# Designing a nanobody against thioredoxin

The target is thioredoxin from fabids: MSQAPLFSSIHRYAIIEINEIQFNDTVLKANCPVLVEFVANWCSPCRLISPTIESLAQEYEDRLTVAKIDHDANPRLIEEYKVYGLPTLIHFKNGQEVPESRREGAITKVKLKDYVDALLESISVS

The starting nanobody, numbered sequentially along its chain: EVQLVESGGGLVEAGGSLRLSCVASGLTSSNNDMAWFRQVPGQEREFVSHISWSGGSTYYADSVKGRFTISRDNAKNAMYLQMNELKPDDTAVYYCAANEWYYTGGDVYNSKFFWGQGTQVTVSS

The predicted pose of the binder on its target:
């Protein structure tokens, strides 16, 4: 009775948890914008924003991939991207960090939607 | 700025006890979590224990559960790790860490990580 990943399992998770090995293929080689969230289990602000990020990921599923990276398990990425506060959001498109896309801290859903909409709109215009 | 200073490390025989302290300065918000990590040279740092500001939420790595106790004294801006039944495998540099944030207009800002310099714990057989 094998439980091979089903096609529908891709749509069950709006947020994909990835590590350093998966980062290149999931984020840098992605064909759509990727919002990367750096978090840690012991980070209280990370827990505050978690339901909001999950809600946003569901709403924007067809326009945006949301990837979650555990800060403590992924030190190479933390050093490379200078992630010194949590949670940290970084937006990626076409294999590149979008300039001025970094956001540290937990924010309200309204402000998070404004942030994402502005980034998606900016990429579309340029 | 936030500085974390660990103390209480040293040499102890297996089965013994030590109490580590971390004194924070520059913390201006009651909104912070604190943690202990440890690192053996050549290895990645390892989570040991975490405590919320209120002290009501604690968490331990499986390797130390039942032997180590984390606590904090907010009047002294201090966190402690009571380490009992020490084993040679507990030998490491122990680091204090803190994650501080602020509320403004319903949002959370300045969720930064701070690290101490570490204190050596050596457990002899």
């Amino acid at each position: 009775m094998s439980q091979a990943p089903l096609f529908s399992s891709i749509h069950r998770y709006a947020i994909i948890e990835i590590n350093e090995i998966q980062f290149n293929d999931t984020v840098l080689k992605a064909n759509c914008p990727v919002l990367v969230e750096f978090v840690a289990n012991w980070c209280s602000p990370c827990r505050l924003i978690s339901p909001t990020i999950e809600s946003l990921a569901q709403e924007y599923e067809d326009r945006l991939t949301v990837a979650k990276i555990d800060h403590d398990a992924n030190p190479r990425l933390i050093e490379e991207y200078k992630v010194y506060g949590l949670p940290t959001l970084i937006h990626f498109k076409n294999g590149q960090e979008v300039p001025e896309s970094r956001r540290e801290g937990a924010i309200t859903k309204v402000k998070l939607k404004d942030y994402v909409d502005a980034l998606l709109e900016s990429i579309s215009v340029s | 700025e936030v500085q974390l200073v660990e103390s209480g490390g040293g040499l102890v025989e297996a089965g013994g006890s030590l109490r580590l302290s971390c004194v924070a300065s520059g913390l201006t918000s009651s909104n912070n979590d604190m943690a202990w990590f440890r690192q053996v040279p050549g290895q990645e740092r390892e989570f040991v224990s975490h405590i919320s500001w209120s002290g009501g939420s604690t968490y331990y790595a499986d390797s130390v559960k039942g032997r180590f106790t984390i606590s904090r004294d907010n009047a002294k801006n201090a966190m402690y790790l009571q380490m009992n039944e020490l084993k040679p495998d507990d030998t490491a540099v122990y680091y204090c860490a803190a994650n501080e944030w602020y509320y403004t207009g319903g949002d959370v800002y300045n969720s930064k990580f701070f690290w101490g310099q570490g204190t050596q714990v050596t457990v002899s057989s």

All structures and effects on binding described here come from computation, not experiment.

## Step 1

Binder D107 touches target I107, hydrogen-bonds to T108's backbone and forms a salt bridge with K111, which binder Y109 grazes. With D107A and Y109K, does the binder hold on any differently?

Prediction: Yes, it loses hold, and no reliable pose emerges. Removing an acid and adding a base near target K111 may both contribute. The starting design remains the template for further mutations.

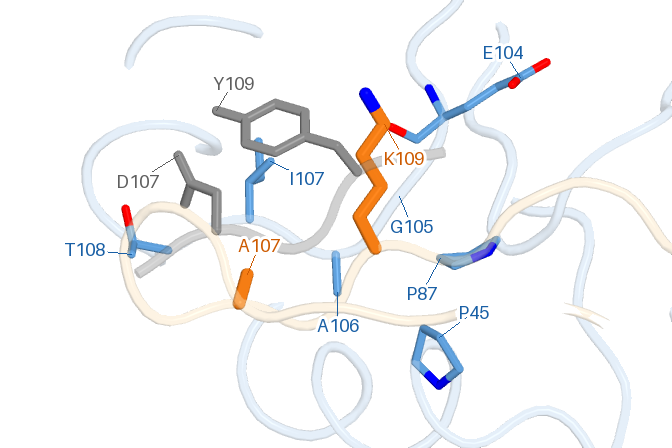
D107A and Y109K overlaid near target I107 and T108, with old side chains gray, new ones orange and target residues blue. In every panel, a dashed line is a polar contact in that particular model; the discussion ignores those that don't recur across predictions.

## Step 2

Binder D33 touches target W42 and hydrogen-bonds to S44, while W101 rests on S44 and P45. D107 pairs with target K111, and S111 bonds to L86's backbone. What do D33N, W101L, D107E and S111R do to binding?

Prediction: Negative. The binder's placement becomes uncertain, and no single mutation can be blamed.

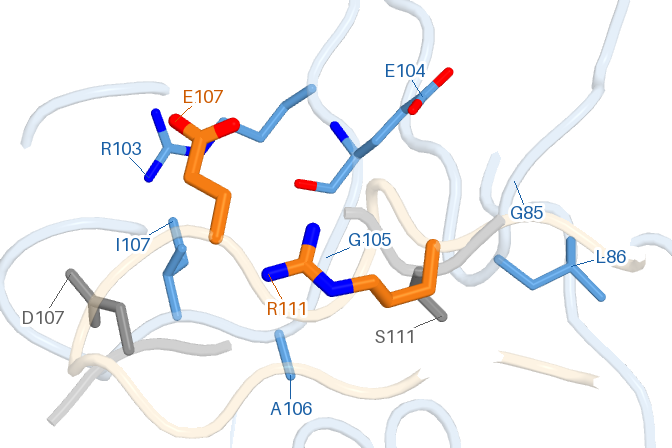
D107E and S111R overlaid near target L86 and I107.

## Step 3

Binder D107 and Y109 both reach target K111, the latter only faintly. Do D107V and Y109M give better affinity than the template?

Prediction: No, poorer affinity, without a dependable pose. Valine cannot form the salt bridge, though the methionine may also matter.

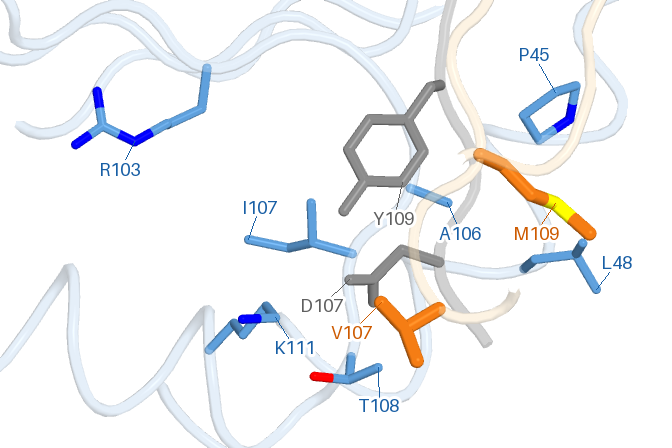
D107V and Y109M near target T108 and K111.

## Step 4

Binder D33 and W101 meet target W42, S44 and P45 between them, while G106 and Y109 brush T108 and K111, respectively. Are D33A, W101M, G106D and Y109D together affinity-enhancing or affinity-reducing?

Prediction: Expected to be reducing, with no trustworthy pose. Trimming both side chains beside target S44 is one possible cause.

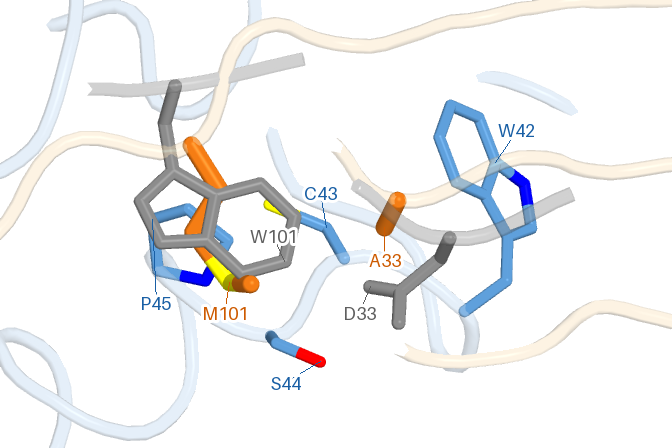
W101M and D33A near target W42, S44 and P45.

## Step 5

Binder D107 contacts target I107, T108 and K111. Does D107E alone change the binder's hold?

Prediction: Not really; about the same as before. Glutamate keeps the salt bridge and hydrogen bond and lies against target T108, while binder V108 gains contact with G105. Either acid seems to serve, and the template keeps D107.

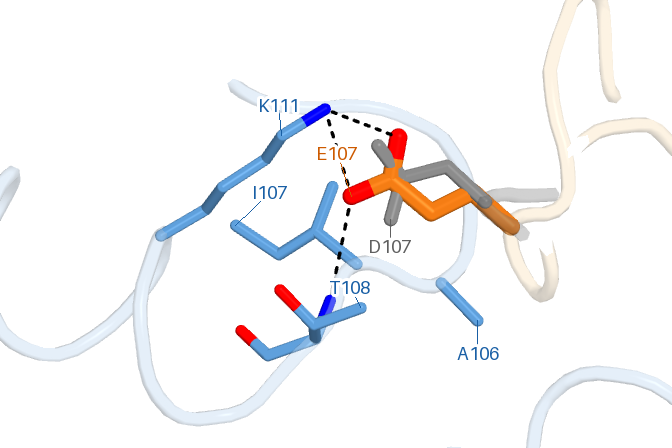
D107E near target I107, T108 and K111.

## Step 6

Binder N99 touches target W42, G106 skims T108, and D107 pairs with K111. Binder F113 sits against W42, H71 and L86 and shares a backbone hydrogen bond with Y84. How do N99G, G106N, D107N and F113I affect binding?

Prediction: Negatively, leaving the pose unresolved. Losing the charge at 107 or the side chain at 99 could be responsible.

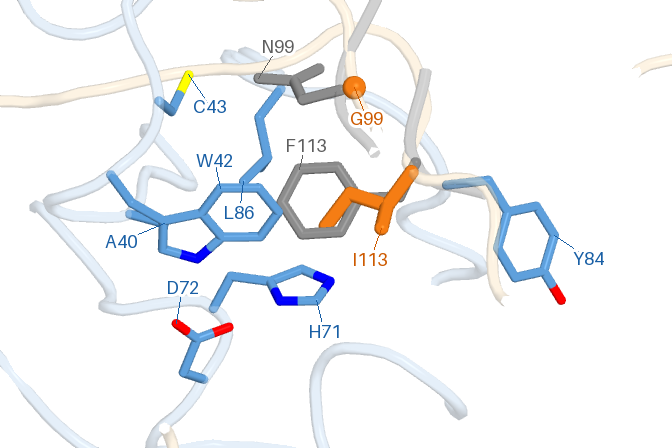
F113I and N99G overlaid near target W42, H71 and L86.

## Step 7

Binder F113 nestles among target W42, H71 and L86. Does F113I by itself give better affinity than the template?

Prediction: Yes, better affinity. Isoleucine keeps those contacts and the backbone bond to target Y84, and binder D33 now packs against S44. The smaller, branched side chain may fit more comfortably, so step 6's loss presumably involves its other mutations. F113I joins the template.

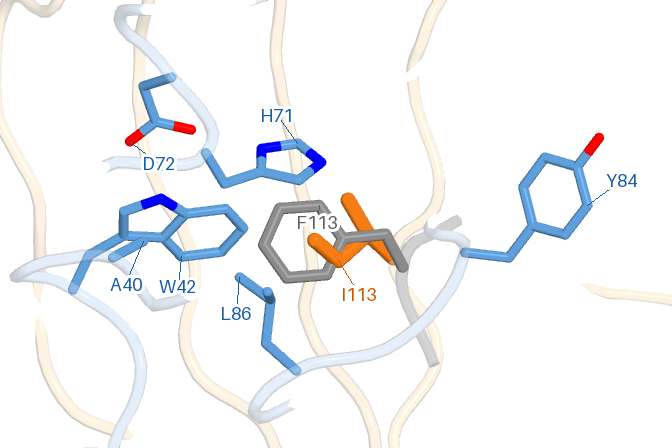
F113I near target W42, H71 and L86.

## Step 8

Binder A35 lies against target W42. Is A35R likely to enhance or reduce affinity?

Prediction: Expected to reduce it sharply, with no credible pose. A long, charged arginine probably crowds the space that the target's tryptophan occupies.

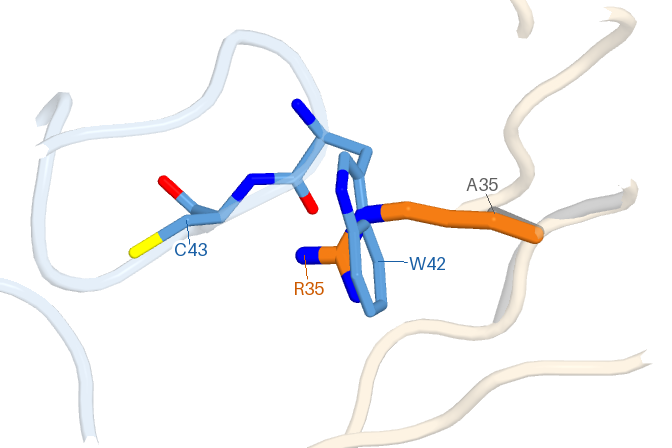
A35R overlaid near target W42 and C43.

## Step 9

Binder G105 has no lasting target contact, while D107 pairs with target K111. With G105I and D107L, does the binder hold on differently?

Prediction: Yes, it loses much of its hold and has no settled pose. Leucine gives up the salt bridge, and replacing glycine may restrict the CDR3 loop.

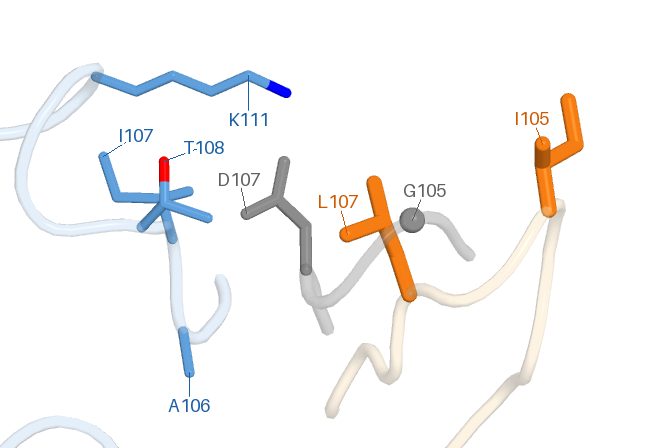
D107L and G105I overlaid near target I107 and K111.

## Step 10

Binder D33 engages target W42 and S44, A97 touches W42, D107 pairs with K111, and S111 now just brushes Y84. What is the effect of D33S, A97L, D107V and S111Y on binding?

Prediction: Strongly negative, with placement in doubt. Added bulk beside target W42 and the missing salt bridge are both plausible causes.

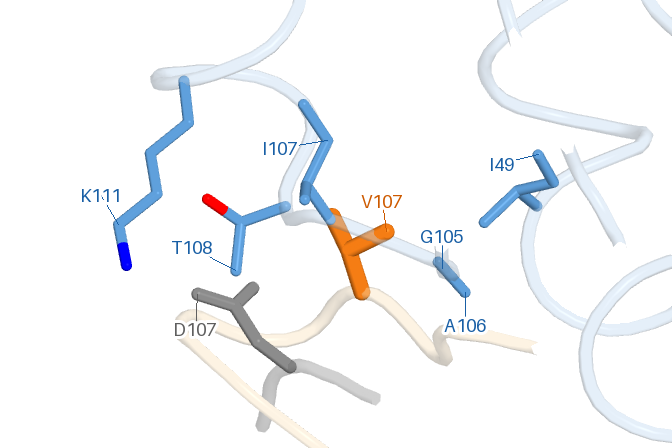
D107V overlaid near target I107, T108 and K111.

## Step 11

Binder T104 makes no steady target contact, and S111 only grazes target Y84. Do T104D and S111P give better affinity than the template?

Prediction: Yes, far better affinity. Binder P111 packs against target G85, L86, E104 and G105, and N99 gains a hydrogen bond to L86's backbone, though I113 leaves W42. Proline may fill space and stiffen the loop. Binder D104 still has no steady contact, but an indirect role cannot be excluded. Both enter the template.

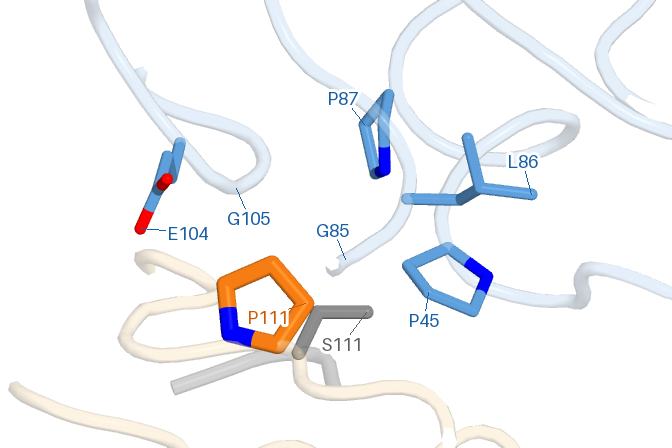
S111P near target G85, L86, E104 and G105.

## Step 12

Binder D33 and A97 both touch target W42, and D33 also hydrogen-bonds to S44. Are D33Y and A97Y affinity-enhancing or affinity-reducing?

Prediction: Expected to be strongly reducing, and no reliable pose remains. Two added rings probably leave too little room for target W42.

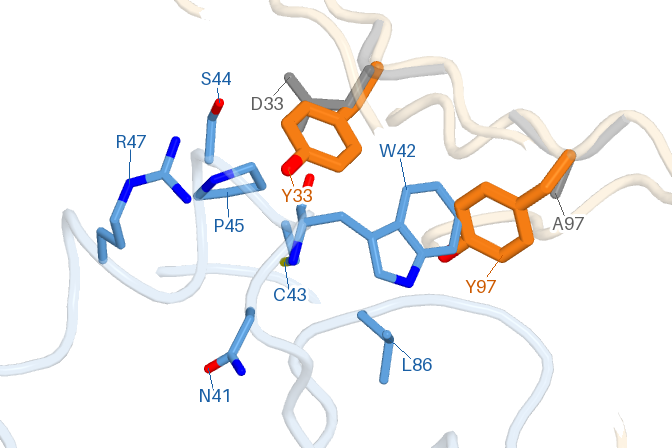
D33Y and A97Y overlaid near target W42 and S44.

## Step 13

Binder W101 covers target S44 and P45. Does W101Q change how well the binder holds on?

Prediction: Yes, it holds far less well, and its pose is uncertain. In this template, glutamine apparently cannot replace the broad packing surface of tryptophan.

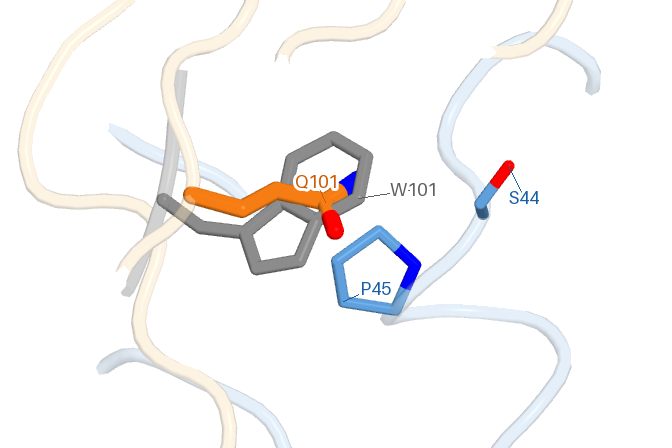
W101Q near target S44 and P45.

## Step 14

Binder N32 has no steady target contact, W101 covers target S44 and P45, and N110 grazes E104. Binder P111 rests on G85, L86, E104 and G105. What do N32Y, W101Q, N110V and P111S do to binding?

Prediction: Positive. The pose shifts, and binder Q101 touches target P45 and hydrogen-bonds to S44's side chain and backbone, which D33 releases. Binder V110 packs on target E104, while S111 meets C43, P45 and L86, bonding backbone to backbone with L86. Binder R45 and N99 gain hydrogen bonds to the backbones of target D72 and W42, respectively. Y32 still makes no steady contact.

Given step 13, glutamine seems to depend on its companion mutations, perhaps through the shifted pose. All four enter the template, with none credited alone.

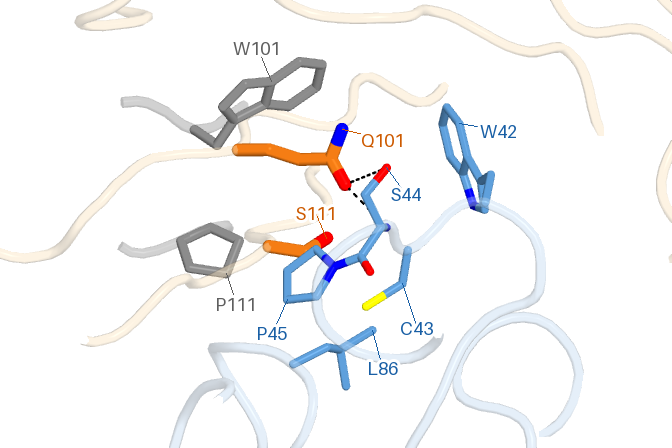
P111S and W101Q near target S44, P45 and L86, with the old binder laid onto the new pose.

## Step 15

Binder S111 touches target C43, P45 and L86, and I113 touches W42, H71 and L86. Do S111D and I113T give better affinity than the template?

Prediction: No, far poorer affinity, without a convincing pose. Putting a charge and a hydroxyl against this largely nonpolar patch is probably costly.

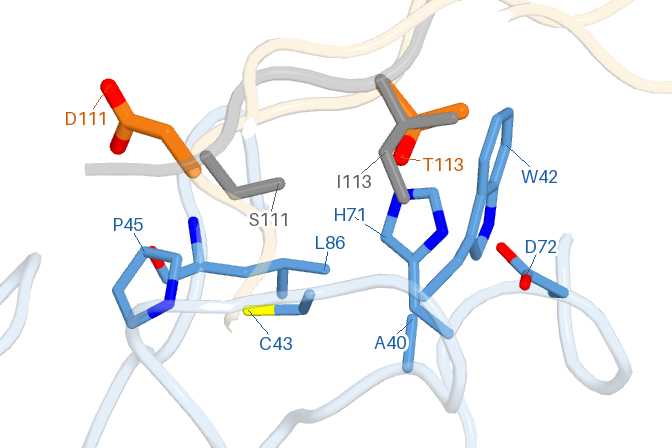
S111D and I113T overlaid near target W42, P45 and L86.

## What this target wants

The best design comes from step 14: EVQLVESGGGLVEAGGSLRLSCVASGLTSSNYDMAWFRQVPGQEREFVSHISWSGGSTYYADSVKGRFTISRDNAKNAMYLQMNELKPDDTAVYYCAANEQYYDGGDVYVSKIFWGQGTQVTVSS

It carries N32Y, W101Q, T104D, N110V and F113I. Its modelled interface is confident, and it is predicted to bind far better than the start.

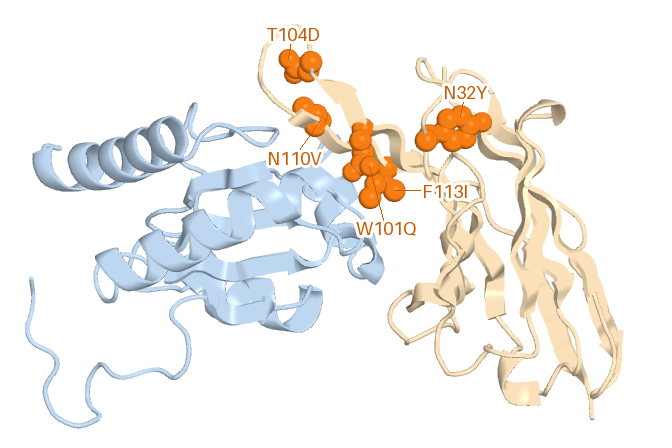
The final complex, with the target pale blue, the binder pale orange and side chains that differ from the start as orange spheres.

The predictions favor room for target W42, enclosed by binder D33, A35, F37, H50, A97, N99 and I113. Positions 35 and 97 appear to need small side chains, and 113 a nonpolar one, with isoleucine preferred over phenylalanine.

They also favor charge pairing: an acid at binder 107 for target K111, and binder K112 for target E104. Serine or proline at binder 111 can sit against target L86, depending on the pose. Target S44 and P45 accept tryptophan at binder 101, or glutamine alongside step 14's other mutations. In the final pose, binder Y109 also covers those two residues and L48.

The predictions argue against bulk around target W42, a charge at binder 111 and loss of the acid at 107, although most of that evidence comes from combined mutations.